# Nanobody substitutions against a putative pterin-4-alpha-carbinolamine dehydratase

The bacterial target, possibly one domain of the protein: MDDLPSEGTPMDDLASKKCQPCQGGVPPLEGEALRRLHTQLGNGWRIVDGHHLEKEYVFPDFREALAFVNRVGELAEAEGHHPDVYLAWGRVRLQIWTHKIDGLTESDFILAAKADRCR

The starting nanobody, numbered sequentially: EVQLVESGGGLVQTGDSLRLSCAASGSISISHTTAWFRQAPGKQRELVARVYPTGYINYADFAKVRFTISRDTAKQTVYLQMSSLRPEDTAVYYCAVRRGVTIYWGQGTQVTVSS

Structure prediction before any mutation:
């Protein structure tokens, strides 16, 4: 019944990867590399100005939003890679980019995928 | 407050060179990502050149050979050296600086290249 191509490769599971420290000499991702990672990530994330990933999460109240922020915070500390976080009543917006190079790296996509699992 | 002021535009002939300057002042630094964009009449604004905080430079294809972006942090100024100018380079040229998720824009300087 479910005969869709469901078998993922290690390359298709961003959330299983580890964020790597950014080497200051590498350029930000762009072009096809960026599009490929965006497709792998999916799940409603947007690329803004080719510069950062952005997603807004909606919750029933402030308590649930705060709990999500705390889980994302622990994740960020464990990965050594951190989002900008906007928290309001029932809403959380995450903005993710690699500050050292002022643009996107694979680690940003990895963090985004892991953040989705903190819901 | 952030201010970006472009200068150096004008009317030149095909084949000429021209240097544009962008002076940054206020609470912003040209050590952030800085860029030049241009907009010809009836066209969308397009990247010309961008320099990242690391010093890495990204040029649009049309600019790779003929244009050079550079920065002078002591003067808080970013430059665009343009050479071998062509009529299709006619546009308003804008300086931009990114701080976080925000882009700050100058008011632009007109470059007109006659045949």
């Amino acid at each position: 019944m479910d005969d869709l191509p469901s078998e993922g490769t290690p390359m298709d599971d961003l959330a299983s990867k580890k964020c790597q420290p950014c080497q200051g000499g590498v350029p930000p991702l762009e072009g096809e590399a960026l599009r490929r990672l965006h497709t792998q990530l999916g799940n409603g994330w947007r690329i803004v100005d080719g510069h950062h990933l952005e997603k807004e999460y909606v919750f029933p109240d402030f308590r649930e939003a705060l709990a999500f922020v705390n889980r994302v915070g622990e994740l960020a500390e464990a990965e050594g890679h951190h989002p900008d976080v906007y928290l309001a009543w029932g809403r959380v917006r995450l903005q993710i980019w690699t500050h050292k190079i002022d643009g996107l790296t694979e680690s940003d996509f990895i963090l985004a995928a892991k953040a989705d699992r903190c819901r | 407050e952030v201010q970006l002021v472009e200068s150096g535009g004008g009317l030149v002939q095909t084949g000429d060179s021209l240097r544009l300057s962008c002076a940054a002042s206020g609470s912003i630094s040209i050590s952030h990502t800085t860029a030049w964009f241009r907009q010809a009449p009836g066209k969308q604004r397009e990247l010309v050149a961008r320099v990242y905080p690391t010093g890495y430079i990204n040029y649009a294809d049309f600019a790779k050979v003929r244009f050079t972006i550079s920065r002078d942090t002591a003067k808080q100024t970013v430059y665009l050296q343009m050479s071998s100018l062509r009529p299709e380079d006619t546009a308003v040229y804008y300086c931009a600086v990114r701080r976080g998720v925000t882009i700050y824009w100058g008011q632009g300087t007109q470059v007109t290249v006659s045949s």

The target site combined strand residues, including H51, H52 and Q95, with loops carrying P27, P28, E30, D49, W97, I101 and D102. The nanobody approached it with all three CDRs. Every structure and binding effect here came from a prediction model, so these were plausible estimates rather than measurements.

Each variant was built on, and compared with, the running best. Substituted positions always refer to the binder.

## CDR1 and CDR2 around the target's D102 loop

T to S at position 33 reduced predicted binding. Both side chains in this CDR1 position hydrogen-bonded to target D102, so the contacts did not explain the difference. Threonine's methyl group may have helped hold the hydroxyl in place.

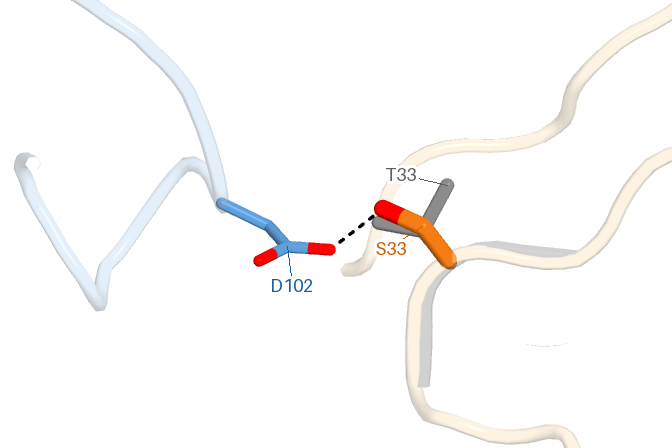
T to S at position 33 beside target D102, with the old side chain gray, the new one orange and target residues blue. Dashes in these pictures mark polar contacts in a single prediction; the text counts only contacts that most of the models share.

With T to S at position 54, in CDR2, predicted binding was essentially unchanged. Threonine had packed against target G24 and I101, while serine only grazed G25, suggesting that this packing contributed little. Threonine stayed.

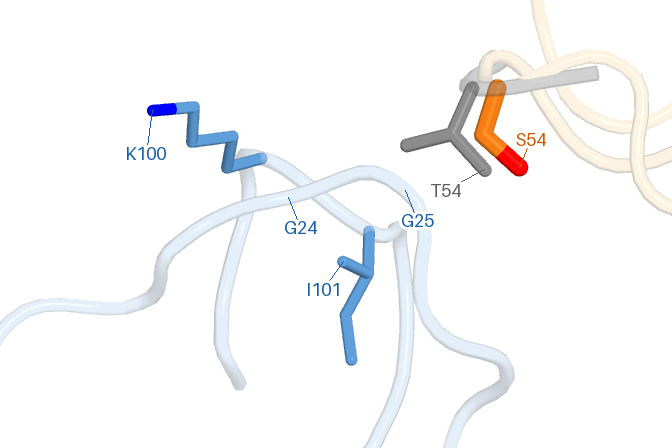
T to S at position 54, with target G24, G25, K100 and I101.

T to R at position 33 had a positive predicted effect. Where threonine had bonded only to target D102, arginine hydrogen-bonded to the backbone of D49, G50 and D102 and packed against H51 and D102. Its length and multiple hydrogen-bond donors probably let it bridge two loops that the short side chains could not span.

Elsewhere, binder R50 gained a salt bridge and Y52 a hydrogen bond to target E30, and binder Y56 picked up P28. Binder T54 lost its contact with G24, and R98 its hydrogen bond to H51. This variant became the running best.

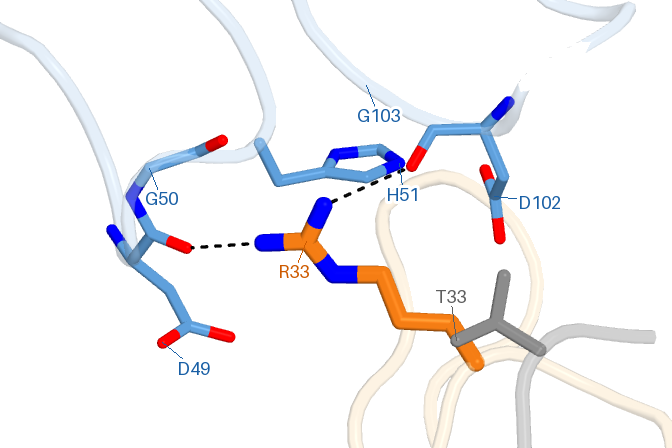
T to R at position 33, with target D49, G50, H51, D102 and G103.

## CDR3 along the strands, and the CDR2 flank

Predicted binding fell sharply with I to F at position 103. Either CDR3 residue made only glancing contact with target D49, which left the loss unexplained. The larger ring might have disturbed the loop's own conformation.

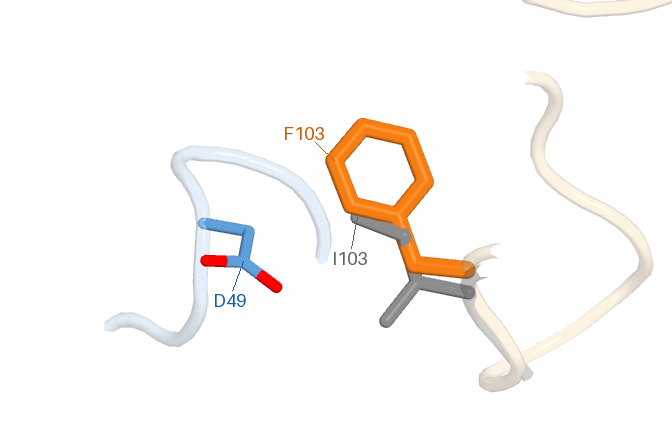
I to F at position 103, near target D49.

Combining P to K at position 53 with N to R at position 58 was strongly negative for predicted binding. Proline had rested against target D102; lysine packed against I101 and D102 and bonded to the H99 backbone. At position 58, a hydrogen bond to target E30 became a salt bridge.

However, binder R33 lost its bonds to the D49 and G50 backbone, and Y56 lost target P28. Removing proline may have loosened CDR2, though neither substitution was tested alone.

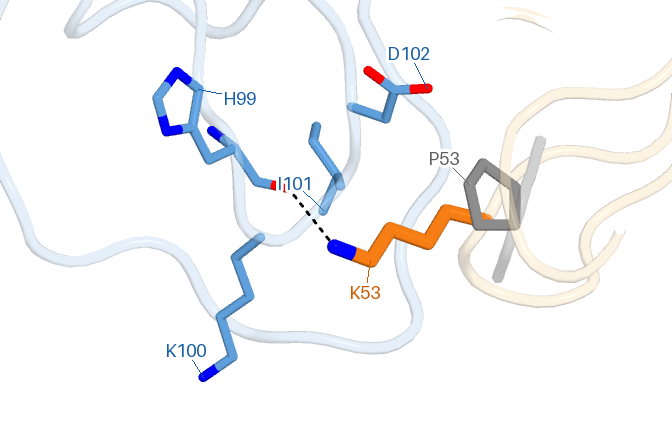
P to K at position 53, with target H99, K100, I101 and D102.

For V to T at position 101, the predicted effect was negative. Both CDR3 residues packed against target H52 and W97. They are nearly the same shape, so the likely cost was placing a polar hydroxyl against an aromatic surface.

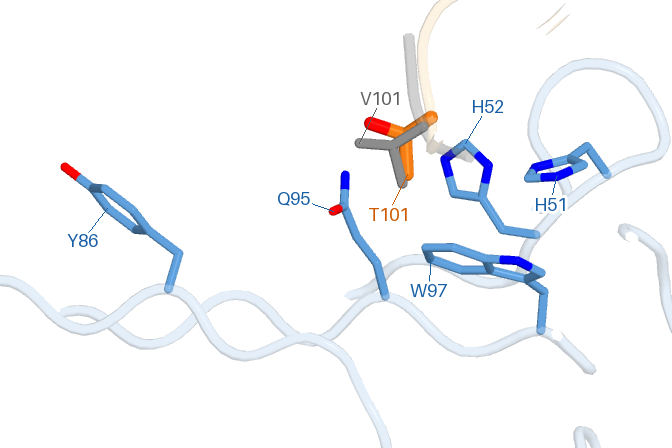
V to T at position 101, with target H51, H52, Y86, Q95 and W97.

T to R at position 54 together with G to I at position 100 greatly reduced predicted binding. Binder T54 had packed against target I101, and the backbone of binder G100 had bonded to H51. The variant could not be placed reliably on the target, so its contacts were unknown. Either larger side chain could have crowded the interface.

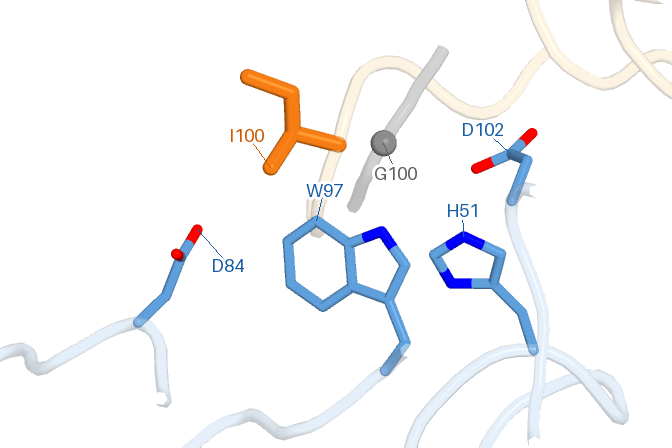
G to I at position 100, with target H51, D84, W97 and D102.

I to V at position 103 left predicted binding about level. Valine, like isoleucine, only brushed target D49, and binder R98 regained its hydrogen bond to H51. The position seemed to tolerate a smaller aliphatic residue much better than an aromatic one. Isoleucine was retained.

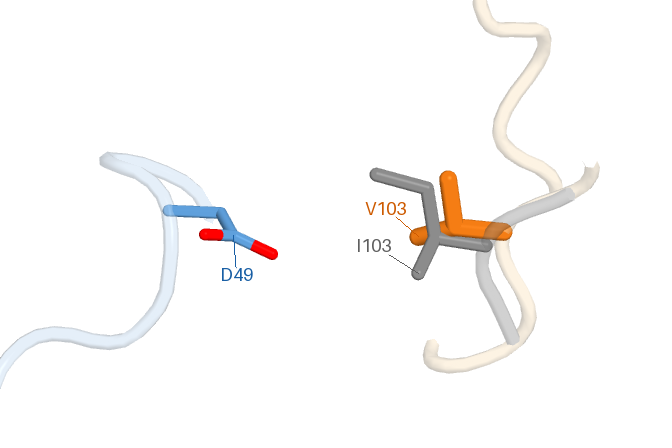
I to V at position 103, near target D49.

## The acidic patch at target E30 and D49

Y to K at position 52 had a large negative predicted effect. This CDR2 tyrosine had packed against target P28 and E30 and hydrogen-bonded to E30. With lysine, no dependable binding arrangement emerged. A positive charge near the glutamate apparently could not replace the ring and its hydroxyl.

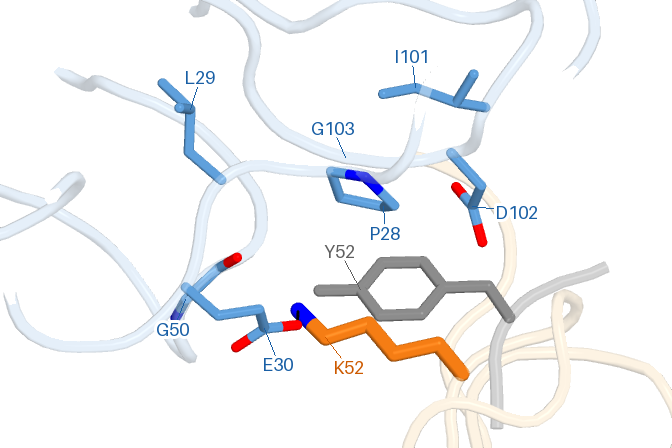
Y to K at position 52, with target P28, L29, E30, G50, I101, D102 and G103.

Predicted binding was reduced by R to V at position 98, in CDR3. Arginine had packed against target D49 and H51 and formed a salt bridge with D49. Valine kept only the H51 contact. Binder I103 moved closer to D49, but a hydrocarbon side chain presumably could not compensate for the lost charge pair.

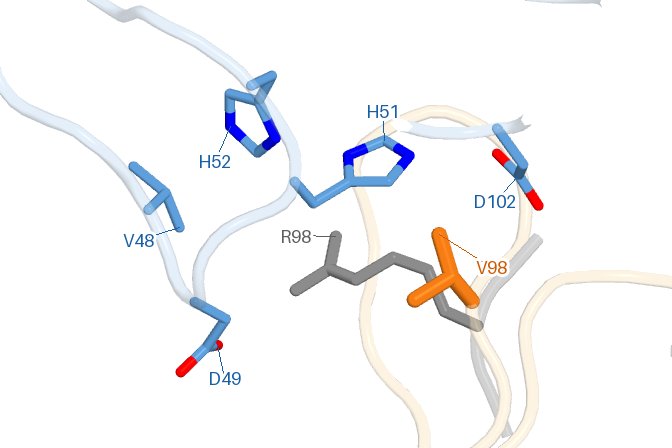
R to V at position 98, with target V48, D49, H51, H52 and D102.

R to S at position 33, paired with Y to R at position 56, lowered predicted binding substantially. Serine retained contact with target D102 but lost D49, G50 and H51. Tyrosine had lain against target P27 and P28, whereas arginine contacted G25 and P27 and bonded to the G25 backbone.

Binder R50, Y52 and N58 each lost an interaction with target E30. The earlier results at position 33 made serine a suspect, but position 56 could have contributed too.

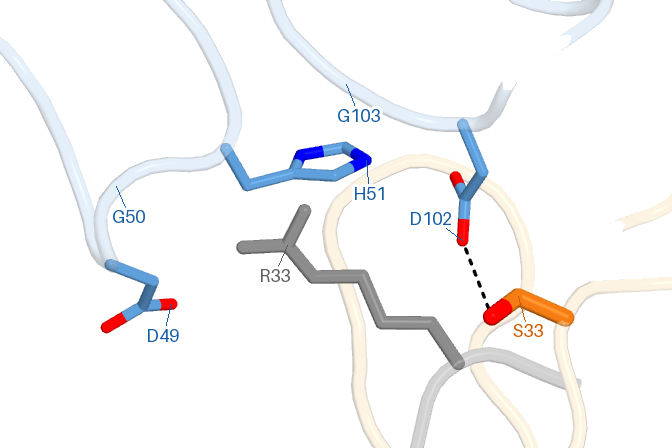
R to S at position 33, with target D49, G50, H51, D102 and G103.

The predicted effect of R to Y at position 50 plus R to T at position 98 was strongly negative. Binder R50 had formed salt bridges with target E30 and D49 and bonded to the D49 backbone; tyrosine scarcely reached either residue. Threonine at 98 kept H51 but lost D49, and binder R33 lost its bond to target G50. Leaving the acidic patch without these salt bridges was a plausible cause, although the two shares could not be separated.

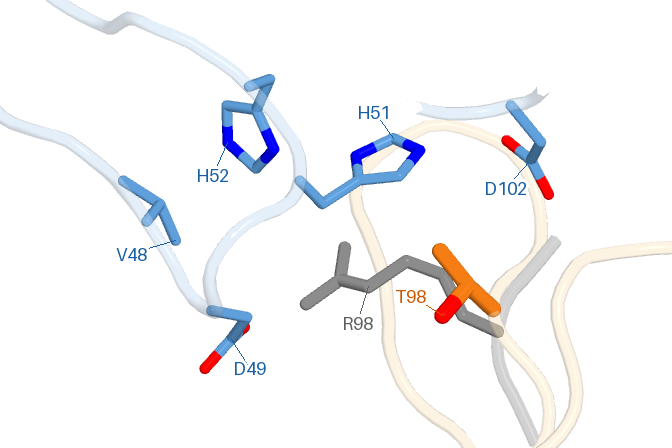
R to T at position 98, with target V48, D49, H51, H52 and D102.

## Packing at target W97 and the P27 to G31 loop

V to I at position 101 improved predicted binding. Valine had touched target H52 and W97, while isoleucine packed only against W97 in this model, so the gain did not come from additional partners. Together with the threonine result, it suggested that more nonpolar surface suited the tryptophan. The substitution joined R33 in the running best.

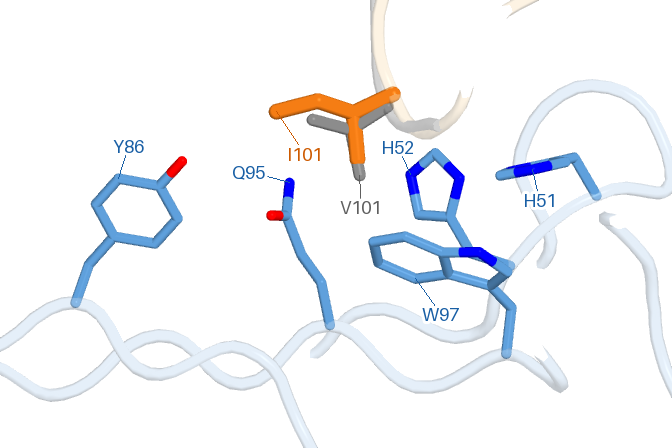
V to I at position 101, with target H51, H52, Y86, Q95 and W97.

With Y to L at position 52, predicted binding declined. Leucine preserved packing against target P28 but lost tyrosine's packing and hydrogen bond with E30. Binder Y56 picked up E30, yet R50 lost its salt bridge there, and binder G100 lost backbone bonds to H51 and D102. Considering lysine too, tyrosine probably suited this spot by offering both a broad ring and a hydrogen-bond donor.

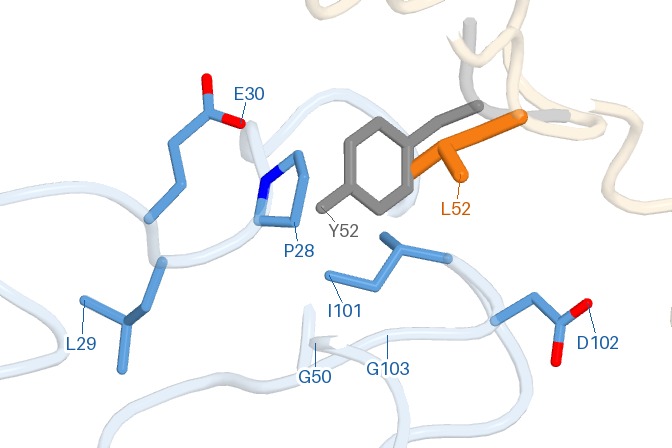
Y to L at position 52, with target P28, L29, E30, G50, I101, D102 and G103.

H to Y at position 32 and N to Y at position 58 together gave a positive predicted effect. Position 32, in CDR1, had no stable target contact before or after. At 58, asparagine had bonded to and packed against target E30; tyrosine gave up the bond but covered both E30 and G31.

Broader packing may have helped, as may an indirect effect on CDR1, and no variant distinguished them. Both substitutions entered the running best.

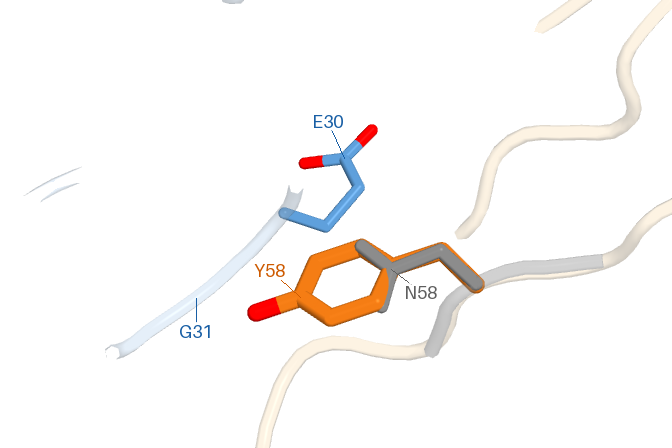
N to Y at position 58, with target E30 and G31.

Y to R at position 56 with Y to W at position 58 caused a steep drop in predicted binding. Arginine still contacted target P27 and P28, while tryptophan kept E30 but lost G31. These modest contact changes did not account for the size of the drop. Aromatic rings often stack well on prolines, which might have favored tyrosine at 56, but that substitution was never isolated.

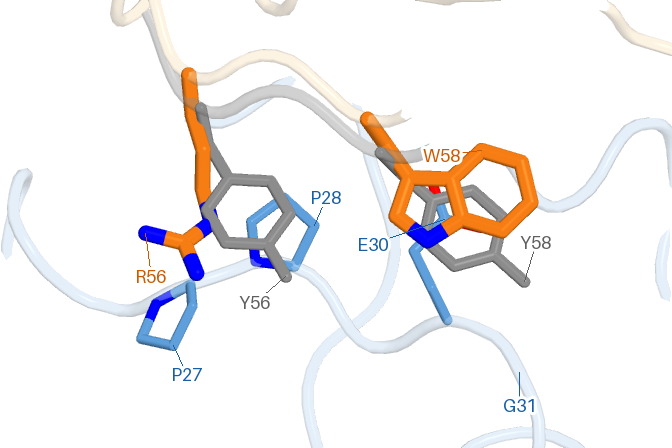
Y to R at position 56 and Y to W at position 58, with target P27, P28, E30 and G31.

## The whole interface

The best design overall carried Y32, R33, Y58 and I101. Its predicted binding was greatly improved over the start, and its interface was modelled with confidence.

Final sequence: EVQLVESGGGLVQTGDSLRLSCAASGSISISYRTAWFRQAPGKQRELVARVYPTGYIYYADFAKVRFTISRDTAKQTVYLQMSSLRPEDTAVYYCAVRRGITIYWGQGTQVTVSS

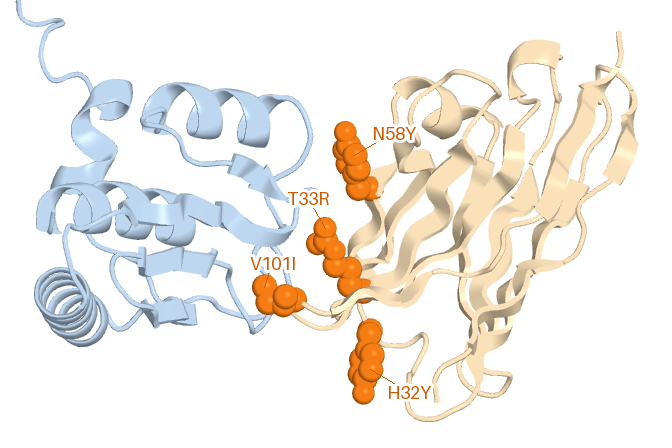
The final complex, with the target pale blue, the binder pale orange and side chains that differ from the start as orange spheres.

The predictions favored arginines around the target's acidic residues: binder R33 bridging the backbone of D49, G50 and D102, R50 pairing with E30 and D49, and R98 pairing with D49. Along the target's P27 to G31 loop they favored tyrosines at binder positions 52, 56 and 58, with the clearest evidence at 52. Binder position 101 did best with isoleucine, which contacted target H52, Q95 and W97 in the final model.

They argued against a polar side chain at 101, phenylalanine at 103, lysine or leucine at 52, and shortening the arginines. Binder P53 and G100 also looked worth preserving, although they were only changed in pairs. Extra positive charge was not enough: arginine helped the prediction at 33, but every variant that added a basic residue to CDR2 was predicted to bind far more weakly.